Designing a small binder for a YopX domain

The target, a YopX protein domain-containing protein from Clostridiaceae, poses a mixed chemical problem. Its site combines strand backbone that needs hydrogen-bond partners with oily side chains and nearby charges, so a binder must cover the greasy parts without stranding the polar ones. Every structure and outcome here reflects a computer model's judgment of the interface, not an experiment.

Target sequence: MRDIMFRGKDKLGNWHYGNLHMDITTGSYKCHINSRISVDNPEFIEVDRETVGQMTDSNDIDGNPIWEGDLVNQRSVLIGDNDNLSFTGYVKFSEGQWLIDNEETAIPLWSEHRENKIVE

Starting binder, 82 residues: DINLNGVRIRPNPDGTITVRFPDGTTVTFYPKSEEEFEILLEVIKRVLKKYGVKSENISTEIIFEIIEDIVRELLEELRRRQ

In silico complex, binder last:
């Protein structure tokens, strides 16, 4: 069974991947990613809490893993559909599934006849 | 260790409390006193029971909501005791 992977961005803007660890005081929330590259000497890298997210079980059309918090455009692959059938939103997890959410509504991240593209 | 439906709560000898969620996420709280430690331990148990965390329902947002509720309730209780 595959372990759940997290990512977070450090203060220099670099992404780190691994396990999530948090240190909490009454005035401070600190988030760290523990890279799993070295089992014998793990590194704990502080990351921005607002950038923390899980890897989803889906890739975009270019084969890139889609992450919680990514901005994603989803559109139909059916012949005859057009751009007014597309949907852009942020990836979130709710009630047991991954969704794309645009603050007005949400649709499933995975759908048989639709494909996703990460927008940044 | 205290186990609440797969979430483990460990009061540590150094005066901290570590919570391990089913997805492998760990959260360590750093109370400033024995009073805060005792209050925090009870608040952690109460909040975790309220959420009913399971491995199939864990998300980063849910973890952060739980943590924010724990801190909020701790601060409210500390204020009541002034």
């Amino acid at each position: 069974m595959r372990d759940i992977m997290f990512r977070g961005k450090d203060k220099l803007g670099n992404w780190h991947y691994g396990n999530l660890h948090m240190d909490i005081t009454t005035g401070s929330y600190k988030c760290h990613i523990n890279s799993r590259i070295s089992v014998d000497n793990p590194e704990f890298i502080e990351v921005d809490r607002e950038t923390v997210g899980q890897m989803t079980d889906s890739n975009d059309i270019d084969g890139n893993p889609i992450w919680e918090g990514d901005l994603v455009n989803q559109r139909s692959v059916l012949i005859g559909d057009n751009d007014n059938l597309s949907f852009t939103g942020y990836v979130k997890f709710s009630e047991g599934q991954w969704l794309i959410d645009n603050e007005e509504t949400a649709i499933p991240l995975w759908s048989e006849h639709r494909e996703n593209k990460i927008v940044e | 260790d205290i186990n609440l439906n797969g979430v483990r709560i460990r009061p540590n000898p150094d005066g901290t409390i570590t919570v391990r969620f089913p997805d492998g996420t760990t959260v360590t709280f750093y109370p400033k006193s024995e009073e805060e430690f005792e209050i925090l331990l009870e608040v952690i148990k109460r909040v975790l029971k309220k959420y009913g965390v399971k491995s199939e329902n864990i998300s980063t947002e849910i973890i952060f909501e739980i943590i924010e509720d724990i801190v909020r309730e701790l601060l409210e209780e500390l204020r009541r005791r002034q």

At the start, the binder's fourth strand pairs with the target backbone at Leu20, Met22 and Ile24, and its second helix lies against target Tyr29, Arg49 and Val52. Each step makes one replacement in the parent, the best design so far.

What does T60H do in the second helix, where binder Thr60 rests on target Val52 and hydrogen-bonds to target Glu68?

Result: It is predicted to impair binding, so Thr60 stays. Histidine keeps both interactions and also presses against target Glu68. The contacts do not explain the loss, though the larger ring may fit less comfortably.

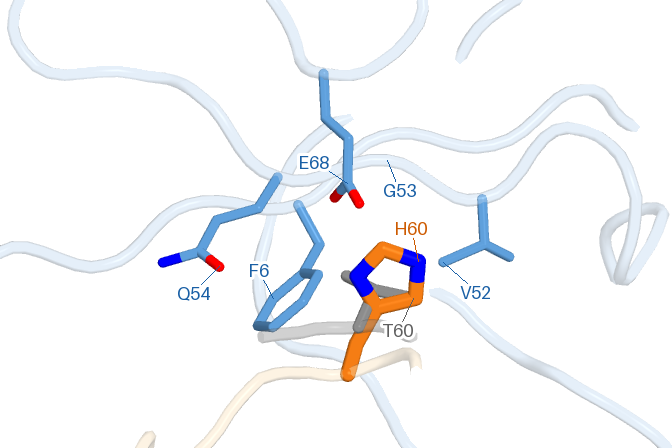
T60H near target Val52, Gln54 and Glu68, with the old side chain gray, the new one orange and target residues blue. Dashes in these pictures mark polar contacts in a single prediction; the description keeps to bonds found in a majority of the models.

Binder Tyr30, just past the pairing strand, lies against target Asp23, hydrogen-bonds to it, and makes a backbone bond with target Ile24. How does Y30M fare?

Result: Affinity is expected to fall, and the parent stands. Methionine keeps the backbone bond and the packing but loses the hydrogen bond to Asp23, probably because it has no hydroxyl to offer. Binder Thr60 also leaves target Val52.

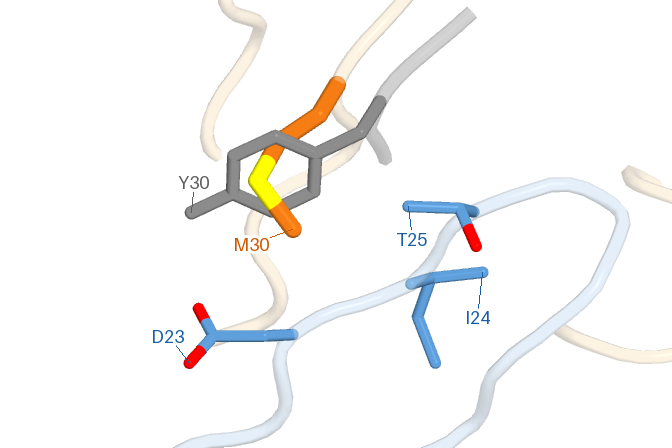
Y30M beside target Asp23, Ile24 and Thr25.

Leu74, in the binder's second helix, only grazes target Thr26. What follows from L74I?

Result: The replacement is predicted to impair binding severely and is dropped. The model no longer places the binder with confidence. So faint a contact cannot account for this; isoleucine's branch near the backbone may disturb the helix or the binder's own core.

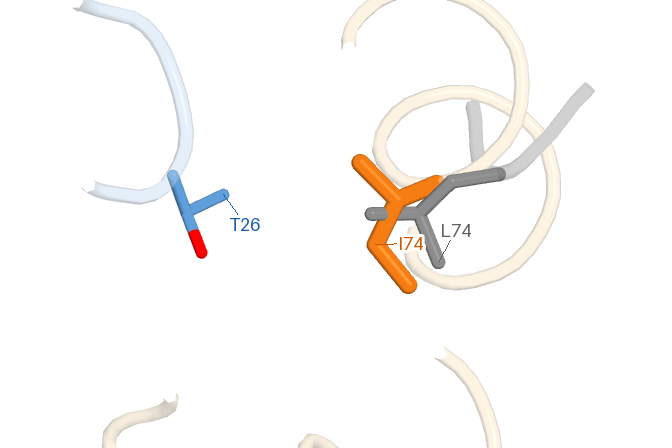
L74I with target Thr26.

What about E36S in the first helix, where binder Glu36 also just brushes target Thr26?

Result: This is expected to reduce affinity, so Glu36 remains. Serine makes no lasting target contact, and binder Phe64 loses touch with target Val52. Serine's weaker preference for helices could contribute, but the cause is unclear.

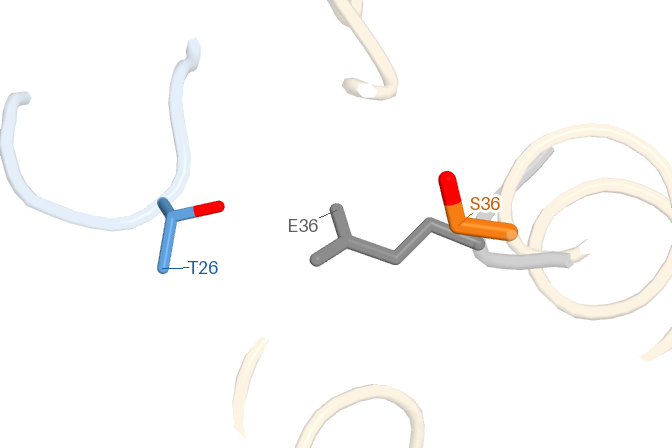
E36S with target Thr26.

Binder Glu56 sits in a loop, in faint contact with target Phe93. What happens with E56R?

Result: Binding is predicted to improve, and this design becomes the parent. Arg56 hydrogen-bonds to the backbone of target Arg2. Binder Arg20 also gains a salt bridge with target Asp3, and binder Asp23 a backbone bond with target Ile4. The long hydrogen-bond donor seems to help secure the target's N-terminal segment.

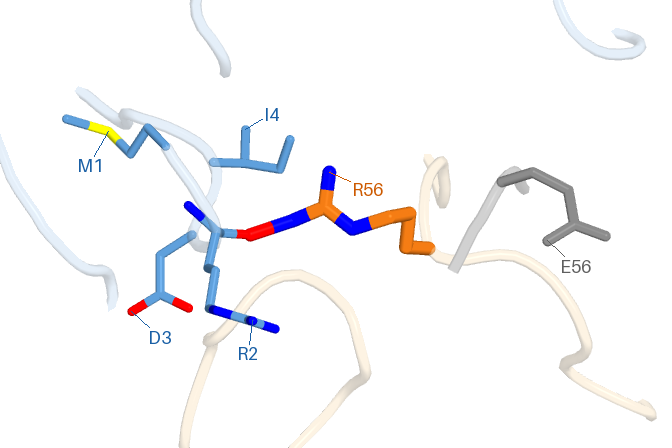
E56R beside target Met1, Arg2, Asp3 and Ile4.

How does V71I play out in the second helix, where binder Val71 leans on target Tyr29?

Result: Predicted binding is essentially unchanged, and Val71 is kept. Isoleucine meets target Ile24 and Gly27 instead. New hydrogen bonds link binder Glu36 to target Thr26 and binder Thr60 to target Gln54, while binder Arg56 loses its bond to target Arg2. Gains and losses appear to cancel.

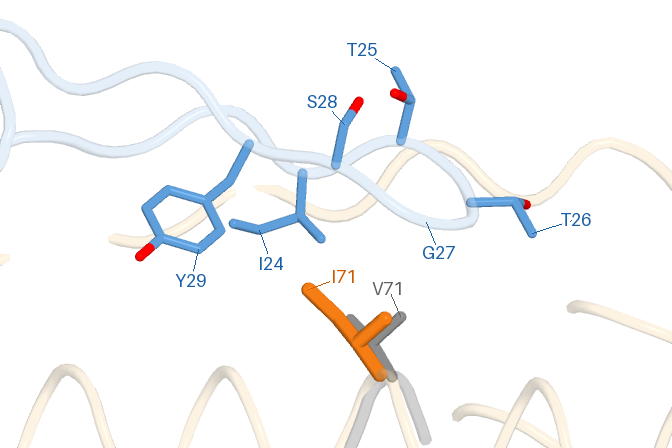
V71I along target Ile24 through Tyr29.

And V71W, which puts a double ring in place of that same valine against target Tyr29?

Result: It is expected to reduce affinity sharply and is set aside. Tryptophan reaches target Ile24, Thr26 and Gly27, but all three links gained with E56R disappear. The position apparently tolerates one extra carbon, whereas a bulky ring may shift the whole binder.

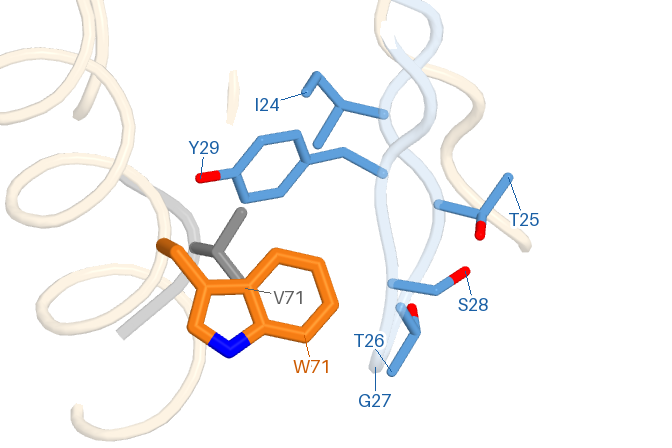
V71W along target Ile24 through Tyr29.

In the pairing strand, binder Val27 touches target Met22 and Ile24. What is the effect of V27A?

Result: Little change in affinity is expected, and the parent keeps valine. Alanine still reaches Met22 but not Ile24, which suggests that this particular Ile24 contact is dispensable.

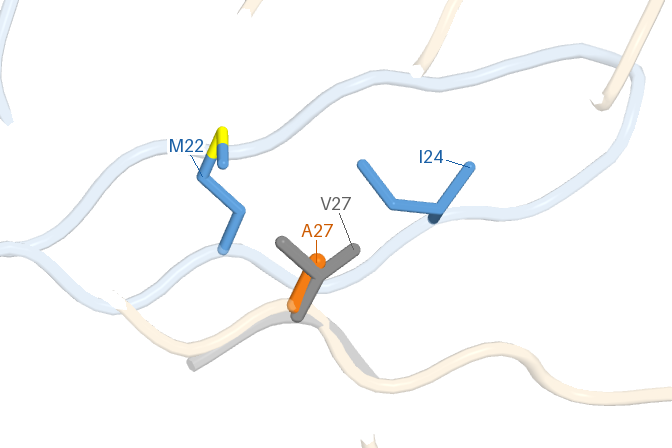
V27A with target Met22 and Ile24.

Binder Glu61, in the second helix, has only a glancing contact with the like-charged target Glu68. Where does E61D lead?

Result: It is predicted to leave binding about the same and is not carried forward. Aspartate keeps the charge and the marginal contact, so the target probably senses little difference.

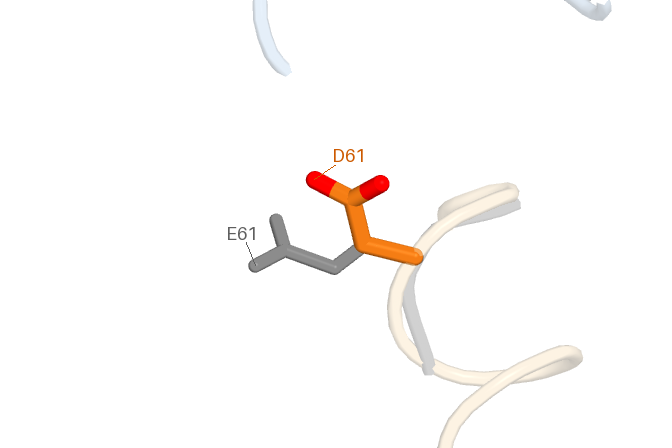
E61D, with no target residue close enough to be drawn.

What does Y30I do in place of the binder tyrosine that bonds to target Asp23 and the Ile24 backbone?

Result: It is predicted to impair binding, and tyrosine stays. Isoleucine preserves the backbone bond but leaves Asp23 for target Thr25. Binder Lys32 gains a hydrogen bond to target Thr26, while binder Arg56 loses its bond to target Arg2. Both methionine and isoleucine forfeit the hydrogen bond to Asp23, strengthening the inference that it matters.

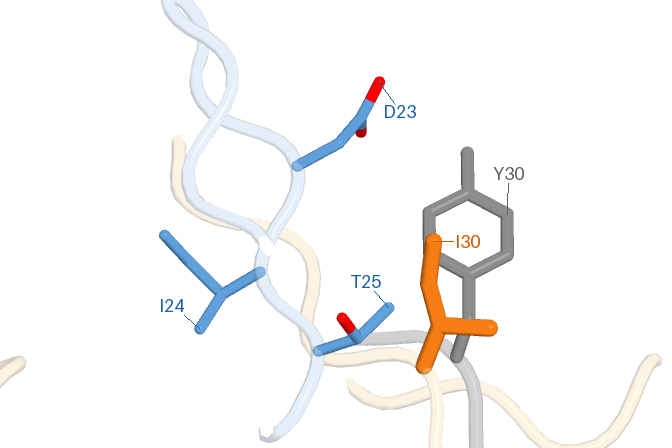
Y30I beside target Asp23, Ile24 and Thr25.

Binder Phe29 ends the pairing strand and sits against target Ile24. How does F29D fare?

Result: A steep drop in affinity is expected, so the replacement is discarded. No reliable bound arrangement emerges. A carboxylate is a poor partner for isoleucine, and removing the ring may also unsettle the binder's fold.

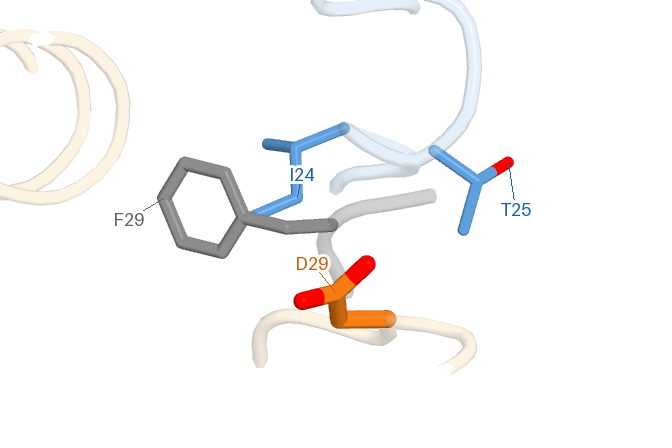
F29D with target Ile24 and Thr25.

What comes of D23S, in the loop where binder Asp23 makes a backbone bond with target Ile4 and touches both Ile4 and Phe6?

Result: It is expected to enhance affinity and joins E56R in the new parent. Serine keeps all these contacts, and binder Asn57 gains a hydrogen bond to target Gln54. A small neutral side chain is plausibly easier to bury beside two hydrophobic residues than a charged one.

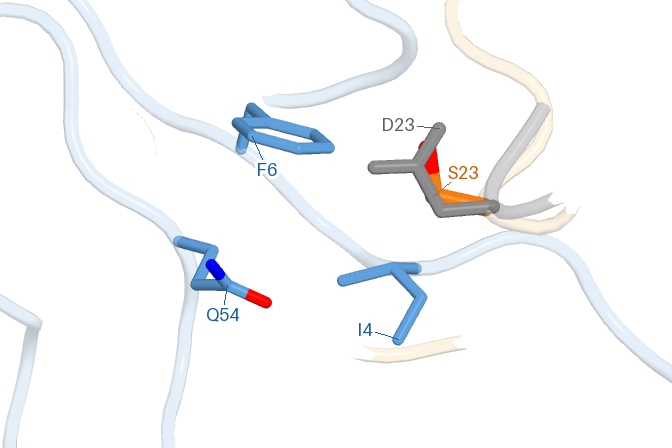
D23S with target Ile4, Phe6 and Gln54.

From the second helix, binder Phe64 nestles among target Met22, Cys31, Arg49 and Val52. What happens with F64K?

Result: The step is predicted to impair binding greatly, and Phe64 is retained. Lysine abandons that pocket and merely skims target Tyr29. The salt bridge from binder Glu68 to target Arg49 is among the other losses. A positive charge likely suits neither the oily walls nor the neighbouring arginine.

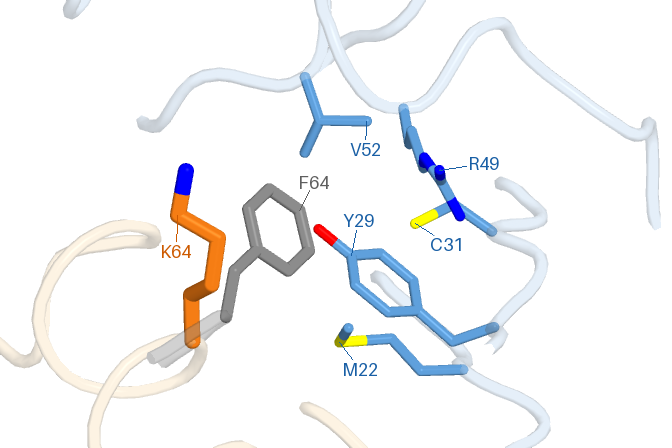
F64K among target Met22, Tyr29, Cys31, Arg49 and Val52.

How does F64R compare with the phenylalanine in that pocket of target Met22, Cys31, Arg49 and Val52?

Result: Expected affinity falls far below the parent's, so arginine is not adopted. It lies against target Tyr29 and hydrogen-bonds to it, leaving its former neighbours. Binder Thr60 picks up target Phe6 and Gly53, but the three N-terminal links break. New contacts apparently cannot make up for the vacated pocket.

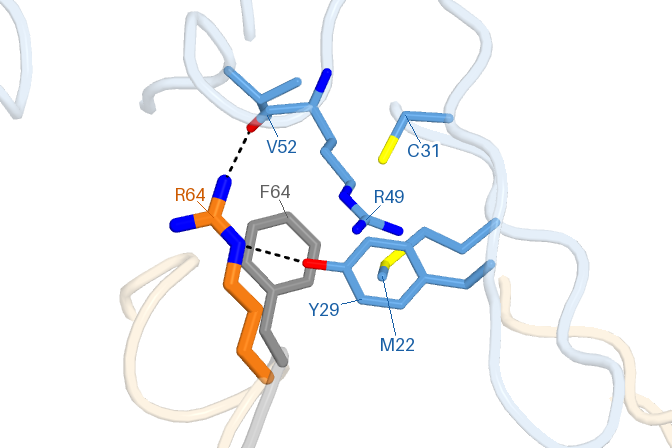
F64R among target Met22, Tyr29, Cys31, Arg49 and Val52.

Binder Ser59, in the loop just before the second helix, lightly touches target Gln54, Glu68 and Phe93. What does S59I do?

Result: It is predicted to impair binding heavily and is not kept. Isoleucine settles against Gln54 and Phe93, but binder Arg20, Ser23 and Arg56 lose contacts with target Asp3, Ile4 and Met1, respectively. Its branched bulk may pry the binder away from that segment.

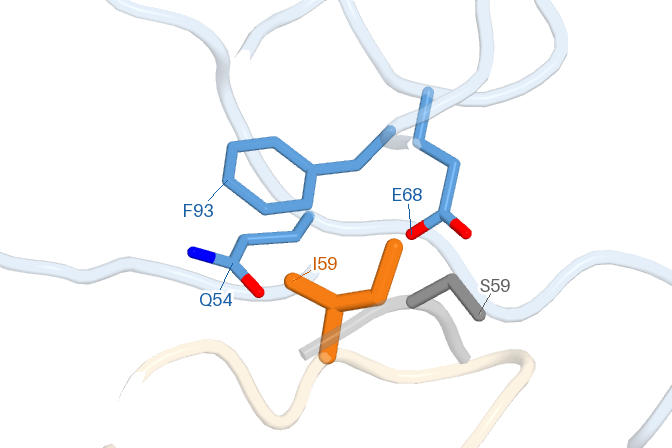
S59I with target Gln54, Glu68 and Phe93.

What about S59P, replacing the same serine at the fringe of target Gln54, Glu68 and Phe93?

Result: Proline is predicted to improve binding and enters the parent. It rests on Phe93 and spares the N-terminal links. Binder Thr26 gains packing against target His21, while binder Ser23 leaves target Phe6 and binder Val27 leaves target Ile24. Since isoleucine also reaches Phe93, the benefit probably lies in proline's compact shape or its stiffening of the loop.

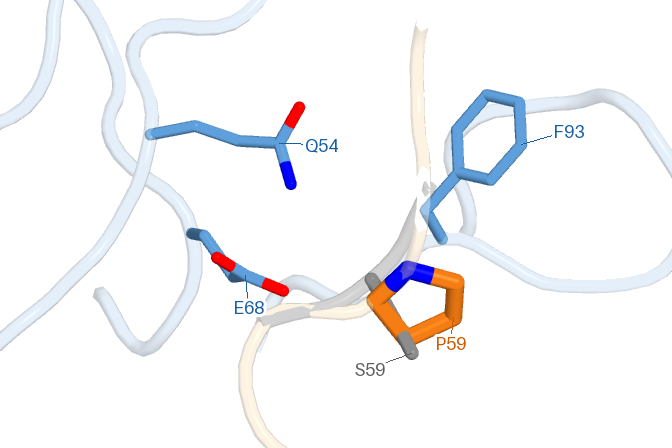
S59P with target Gln54, Glu68 and Phe93.

What follows from F64I, an uncharged replacement for the binder ring that contacts target Met22, Cys31, Arg49 and Val52?

Result: It is expected to reduce affinity drastically, and the parent is unchanged. Isoleucine touches only Arg49. Together with the lysine and arginine results, this suggests that hydrophobicity alone is insufficient and that the pocket needs the breadth of the ring.

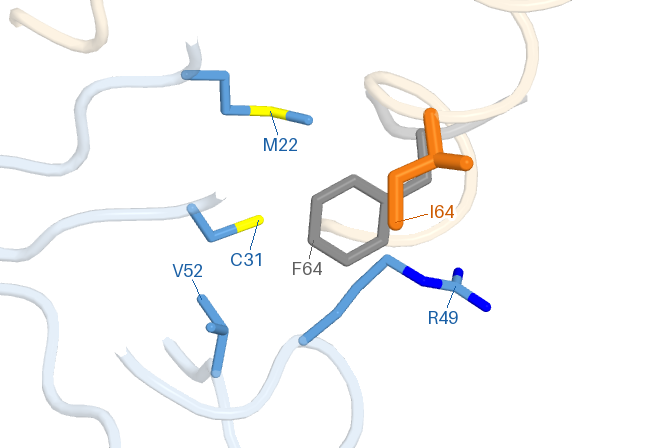
F64I among target Met22, Cys31, Arg49 and Val52.

The best design overall is D23S/E56R/S59P. It is predicted to bind far better than the start, with a confidently modelled interface.

Final sequence: DINLNGVRIRPNPDGTITVRFPSGTTVTFYPKSEEEFEILLEVIKRVLKKYGVKSRNIPTEIIFEIIEDIVRELLEELRRRQ

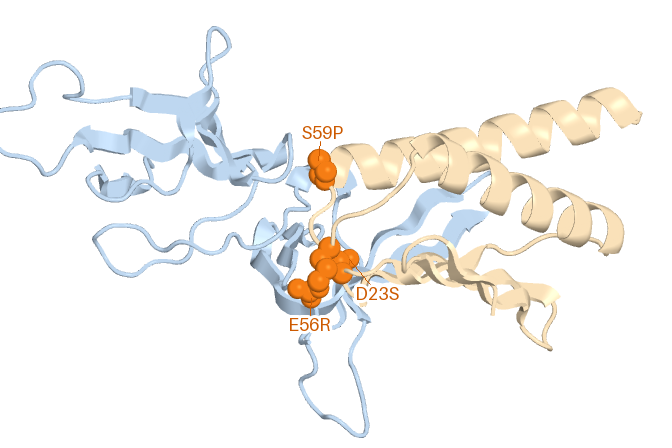
The final complex, with the target pale blue, the binder pale orange and side chains that differ from the start as orange spheres.

What does this target want from a binder? The predictions favor keeping the backbone pairing of binder Thr26, Thr28 and Tyr30 with target Leu20, Met22 and Ile24. Along that stretch, they prefer the hydrophobic Phe29 against target Ile24 and the hydrogen-bonding Tyr30 at target Asp23. In the helix they favor Phe64's aromatic ring in the pocket, a small Thr60 and a modest aliphatic side chain at 71, with binder Glu68 still bridging to target Arg49. At the edges they favor a small neutral residue at binder position 23, arginine at 56 to work with binder Arg20 on the target's N-terminus, and proline at 59 against target Phe93.

Binder positions 27 and 61 accept the modest changes tried. The predictions argue against acid at 29, positive charge or a smaller branched residue at 64, isoleucine at 59 and tryptophan at 71. They also favor leaving binder Glu36 and Leu74 alone, although both have little direct contact with the target.